Side chain swaps in a minibinder for a HIT domain protein

The target is a HIT domain-containing protein from Chloroflexota: MSSIFSGIPSDKWIMNNDLAFAILDIYPASEGHTLFIPKREIETFFEINNNELKAIKDLINKRKDEISKEDESVEGFNILINNGAIAGQTVFHLHFHLIPRRKNDSSQENFFSNLGKARS

The starting binder is an 82-residue minibinder: SITLKEEIREMMVKEIIKNIKRLIREIKEAIRKGRGSRKELEELLKDVREFLEAVEKGELSDVQEIKRRYKANVRRLYAIKQ

The site is largely made of loops. The binder's first helix lies across target I4, K12, I26, Y27 and F92, while its third helix meets target Y27, A85, I86, T90 and the C-terminal tail. Every structure and outcome here is computed, and none is a laboratory measurement.

Each trial is compared with the parent sequence, meaning the best design so far. Swaps carry forward only when they improve on it.

Do R22Y and K67Q together leave binding unchanged? Binder R22, on the first helix, grazes target E43 and F92, and binder K67, on the third, hydrogen bonds to the backbone of target R119. No, predicted binding goes down. The variant has no reliable placement on the target, and neither swap can be blamed alone.

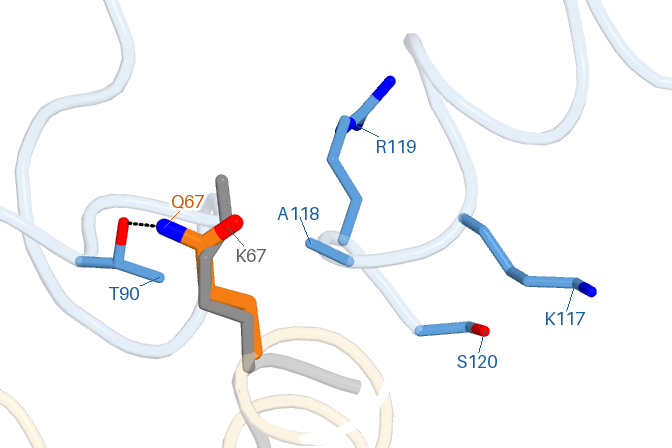
K67Q near target T90 and R119, with the old side chain gray, the new one orange and target residues blue. In every panel, a dashed line is a polar contact in that particular model; the text goes by what most predictions agree on, which may be fewer bonds.

Would you expect L4E with E15K to help the binder engage? On the first helix, L4 rests against target K12, and E15 skims target S2, I4 and the loop from T90 to F92. No, the pair is predicted to hinder engagement severely. It leaves no trustworthy pose from which to read a cause.

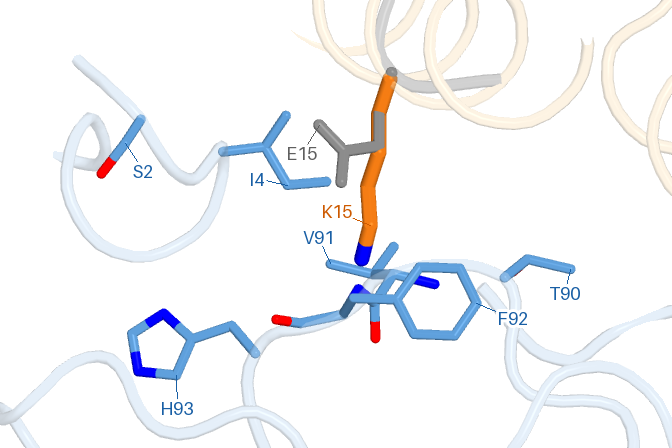
E15K laid onto the earlier design's pose, near target S2, I4, V91 and F92.

What is the expected outcome of M11V, where the binder's methionine packs against target I4? Probably diminished binding, with no dependable pose. Valine is short and branches near the backbone, so it may reach I4 poorly and suit the helix less well.

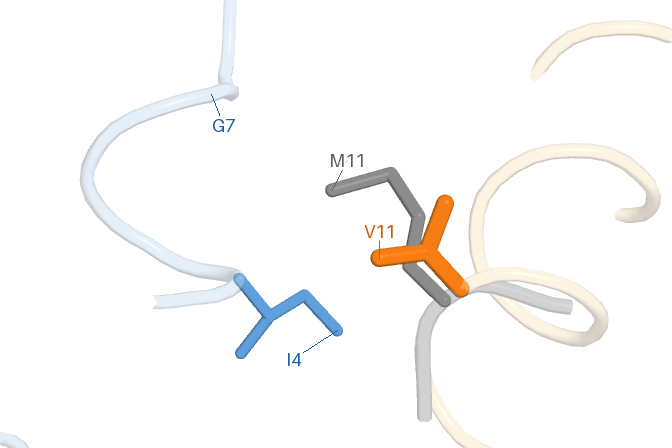
M11V beside target I4 and G7.

Should we expect L4E with E15V to leave binding intact, or change it? Again, binder L4 starts against target K12, and E15 only brushes the surface around target I4 and V91. Predicted binding stays about intact. The new E4 forms a salt bridge with target K12, V15 packs against target I4, and binder M12 shifts from target Y27 to V91. Both pairs share L4E, so the earlier large loss points to lysine at position 15, perhaps because a long, positive side chain fits badly there.

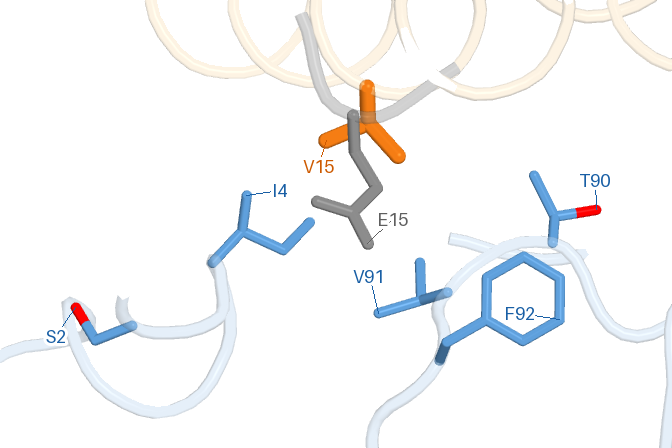
E15V among target S2, I4, V91 and F92.

Does R9E leave binding unchanged, given that this first-helix arginine hardly reaches target I26 and Y27? No, predicted binding goes up sharply, and R9E enters the parent sequence. The glutamate hydrogen bonds to target Y27 and packs against it, although binder K71 loses its bond to the backbone of target G116. A carboxylate is a good partner for a tyrosine hydroxyl, which probably turns a loose contact into an anchor.

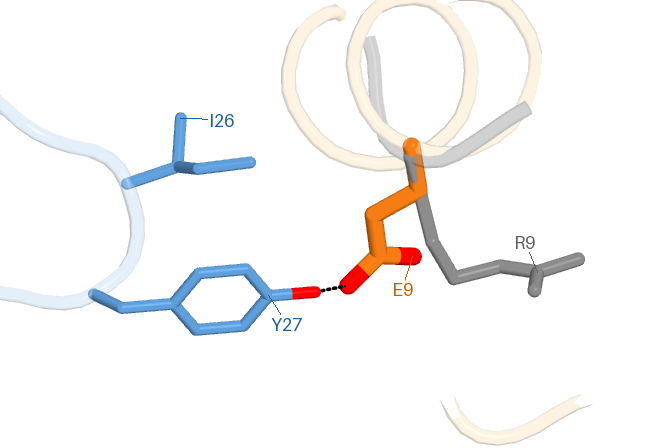
R9E beside target I26 and Y27.

Would you expect K18W with Y70H to help? Binder K18 now just grazes target M1, while Y70, on the third helix, lies against target T90. No, modelled engagement is far poorer. W18 finds no lasting contact and H70 scarcely reaches T90, though binder K71 gains a hydrogen bond to the backbone of target G88. Lost packing at T90 may matter, but the two swaps are not separated here.

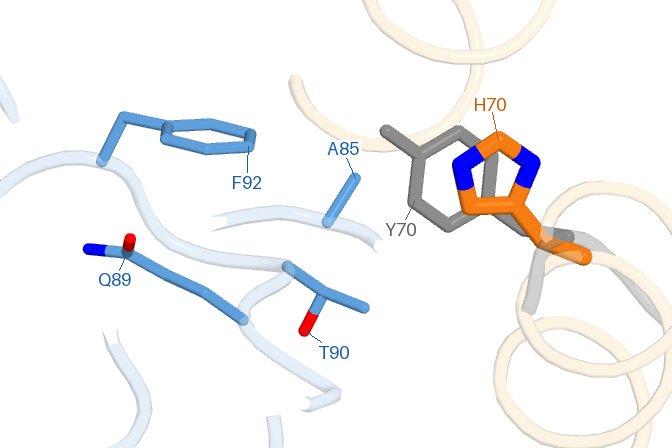
Y70H near target A85, Q89, T90 and F92.

What is the expected outcome of N19T, where the binder's asparagine hydrogen bonds to the backbone of target T90 and touches F92? Probably improved binding, so the swap is kept. Threonine preserves both interactions. Along the helix, M11 now meets target G7, M12 meets target V91, and E15 hydrogen bonds to the backbone of target I4. The compact side chain may let the whole helix settle closer.

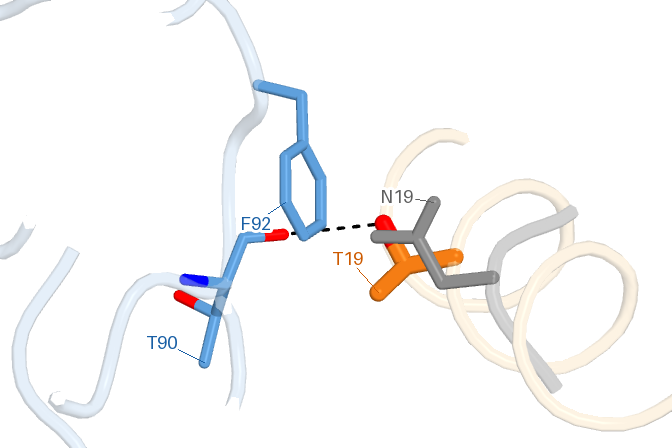
N19T beside target T90 and F92.

Should we expect M11F with E15R to preserve binding, or change it? Binder M11 sits against target I4 and G7, while E15 bonds to the backbone of target I4 and packs against I4 and V91. The prediction changes greatly for the worse, with no credible pose. Arginine echoes the earlier lysine at position 15, but the bulky phenylalanine could also contribute.

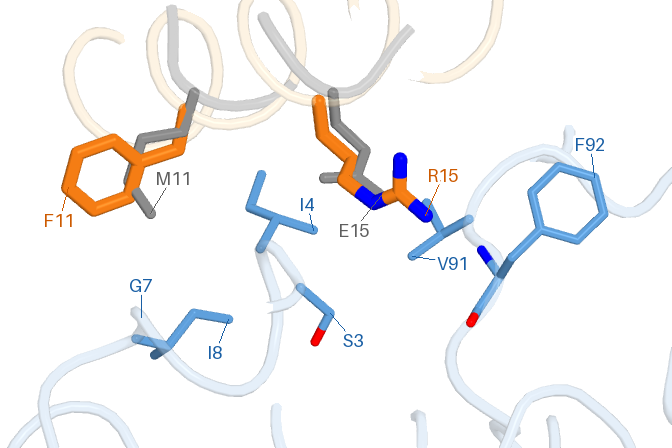
M11F and E15R near target I4, G7, V91 and F92.

Does R22H leave binding unchanged? By now, binder R22 forms a salt bridge with target E43 and lies against F92. No, predicted binding drops steeply. Histidine holds no steady contact, and the contacts that arrived with N19T disappear. Arginine's reach and positive charge probably hold this end of the helix in place.

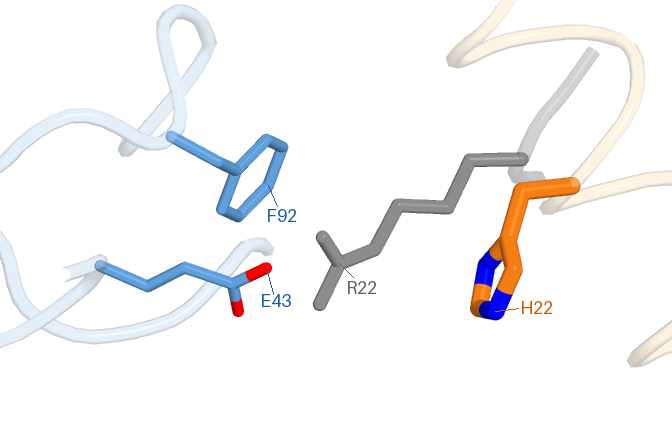
R22H beside target E43 and F92.

Would you expect L4Y to help, where the binder's leucine leans on target K12? Yes, it is predicted to help, and Y4 joins the parent sequence. Tyrosine keeps the K12 contact, and binder I8 now touches the target's own I8. A broad ring may cover the lysine's hydrocarbon stem better than leucine does.

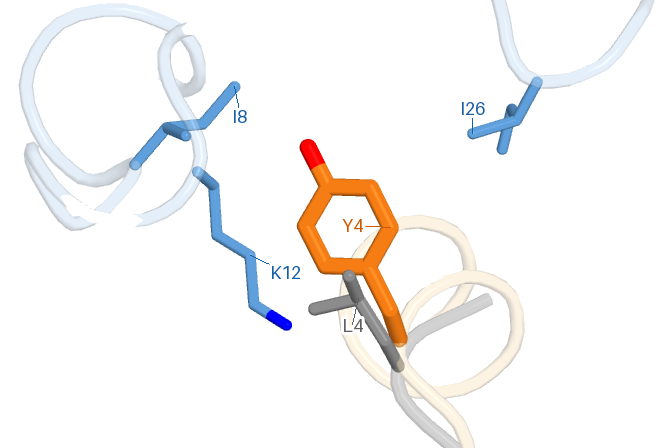
L4Y near target I8, K12 and I26.

What is the expected outcome of I8M, where the binder's isoleucine touches target I8 and I26? Probably unchanged binding, so the swap is set aside. Methionine keeps both partners and also reaches target I4, but the cost of ordering a flexible chain may offset that packing.

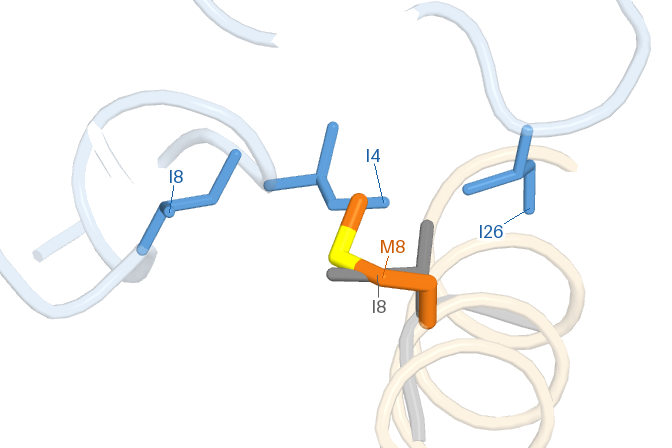
Binder I8M among target I4, I8 and I26.

Should we expect V63Y to leave binding intact, or change it? This third-helix valine rests on target Y27. Predicted binding changes for the worse. Tyrosine still touches Y27, while binder M12 leaves target V91 for I26 and Y27. The larger ring may nudge the binder into a less favorable position.

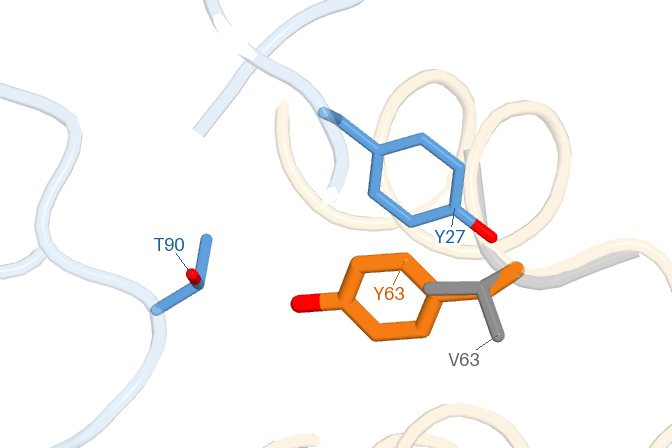
V63Y near target Y27 and T90.

Does Y70M, which replaces the binder's ring against target T90, leave binding unchanged? No, computed binding falls a long way. Methionine makes no stable contact, binder M12 loses target V91, and binder E15 loses its hydrogen bond and packing with target I4. As the histidine variant also suggested, tyrosine seems to provide a broad support that smaller side chains cannot.

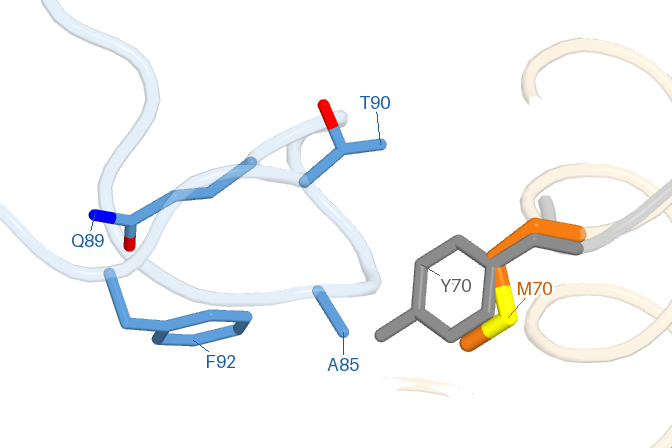
Y70M near target A85, Q89, T90 and F92.

Would you expect E15F to help, where the binder's glutamate bonds to the backbone of target I4 and touches I4 and V91? No, it is expected to hinder engagement. The ring spreads over target M1 through I4, while binder M12 loses target V91 and binder K18 loses its bond to the backbone of target S2. Valine was tolerated earlier without a hydrogen bond, so bulk is probably part of the problem.

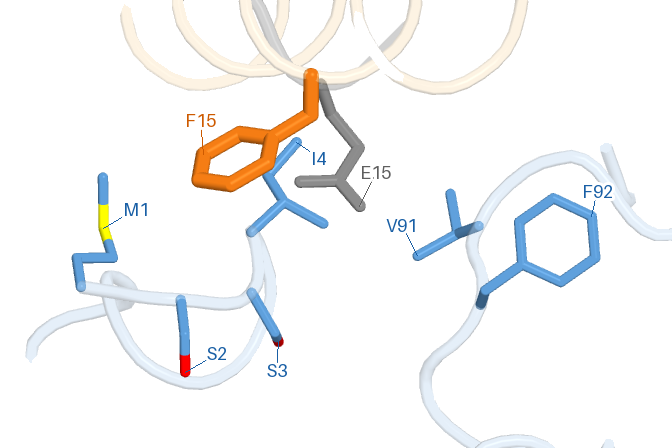
E15F near target M1, S2, S3, I4 and V91.

What is the expected outcome of K67L, now that the binder's lysine only brushes target T90 and R119? Probably little change. Leucine packs against T90, but binder K71 loses touch with target G88, in what may be an even trade.

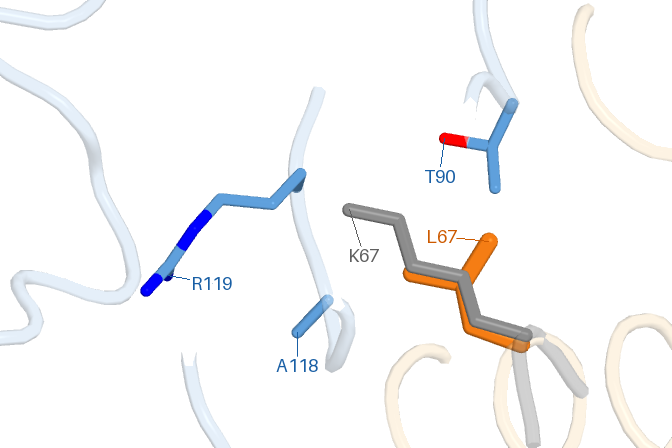
K67L near target T90, A118 and R119.

Should we expect E7W with I8M to leave binding intact, or change it? Binder E7 has no regular partner, and binder I8 touches target I8 and I26. Predicted binding changes for the better, and both swaps are kept. W7 lies against target I8 and P9, and M8 adds target I4, although binder K5 loses target I26 and binder M11 loses target G7. I8M alone made little difference, so tryptophan covering a nonpolar patch likely drives the gain, possibly with help from methionine.

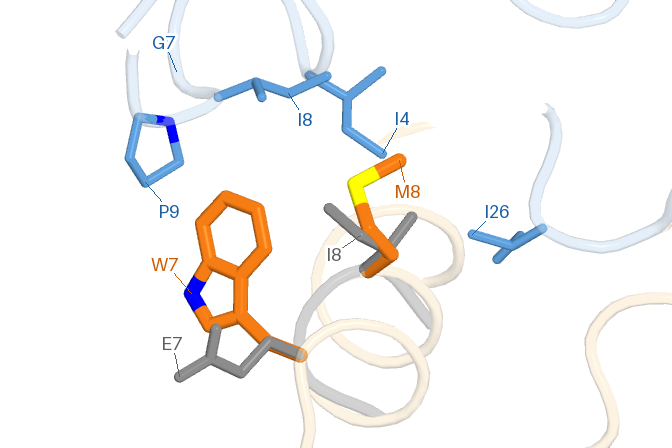
Binder E7W and I8M near target I4, I8, P9 and I26.

Does Y4L, undoing the earlier swap against target K12, leave binding unchanged? No, predicted binding goes down. Leucine still touches K12, but binder W7 loses target P9 and M8 loses target I4. The tyrosine appears to help position its neighbors.

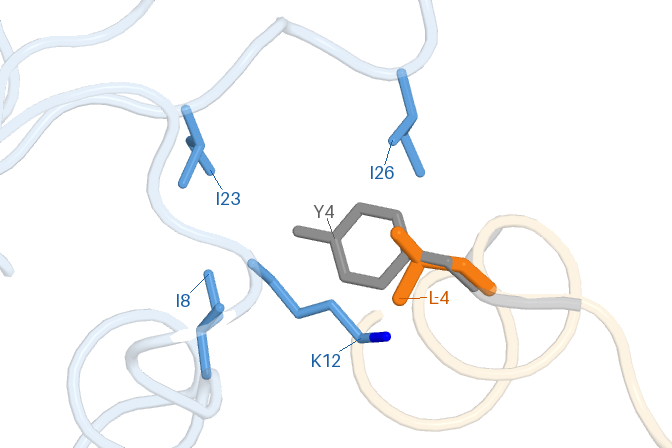
Y4L near target I8, K12, I23 and I26.

Would you expect R68V to help, given that this third-helix arginine has no consistent target contact? No, modelled engagement seems unaffected. Valine picks up target K117, but that contact with the tail apparently adds little.

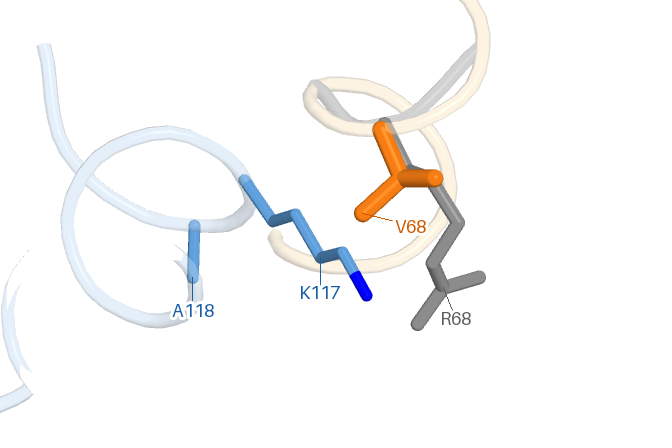
R68V beside target K117 and A118.

What is the expected outcome of M11E, where the binder's methionine rests on target I4? Probably about the same binding. Glutamate also packs against I4, presumably through its unbranched stem, so reach and shape may matter more here than a nonpolar tip.

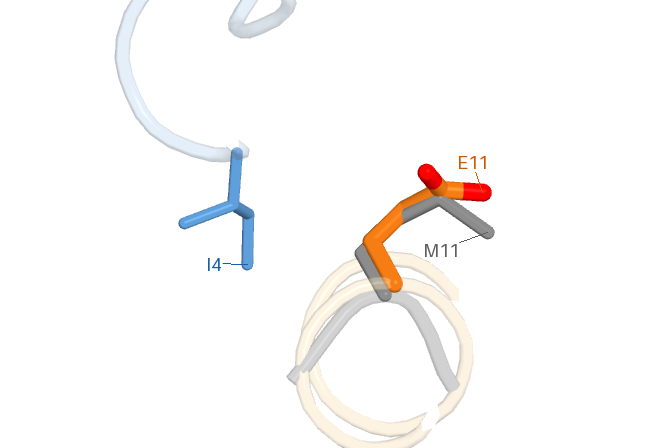
M11E beside target I4.

The best design carries L4Y, E7W, I8M, R9E and N19T. It has a confidently modelled interface and is predicted to bind far better than the start. Its sequence is: SITYKEWMEEMMVKEIIKTIKRLIREIKEAIRKGRGSRKELEELLKDVREFLEAVEKGELSDVQEIKRRYKANVRRLYAIKQ

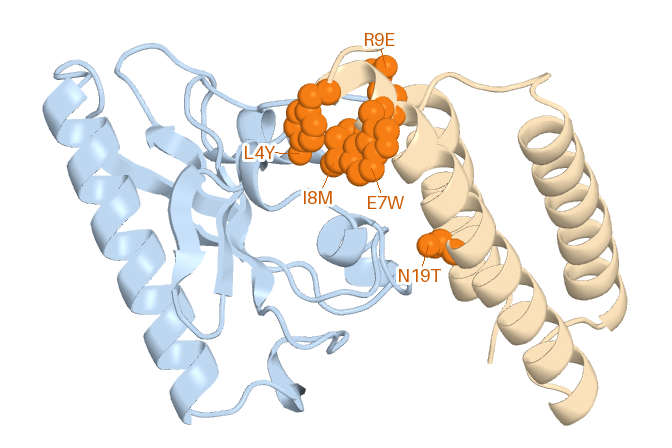
The final complex, with the target pale blue, the binder pale orange and side chains that differ from the start as orange spheres.

For this target, the predictions favor a first helix that combines broad packing with well-placed polar groups. That means tyrosine at binder position 4 against target K12, and tryptophan at 7, alongside methionine at 8, over target I4, I8, P9 and I26. They favor glutamate at 9 for target Y27, threonine at 19 for the backbone of target T90, and arginine at 22 for target E43. On the third helix, they prefer tyrosine at 70 against target T90 and a small valine at 63 against target Y27. Binder V74 and Y78 cover target I86 but are untested.

Binder positions 67 and 68 appear tolerant, 11 accepts methionine or glutamate, and 15 suits glutamate, with valine tolerated in an early pairing. The predictions argue against positive or bulky residues at 15, valine at 11, a large ring at 63, and giving up either R22 or Y70.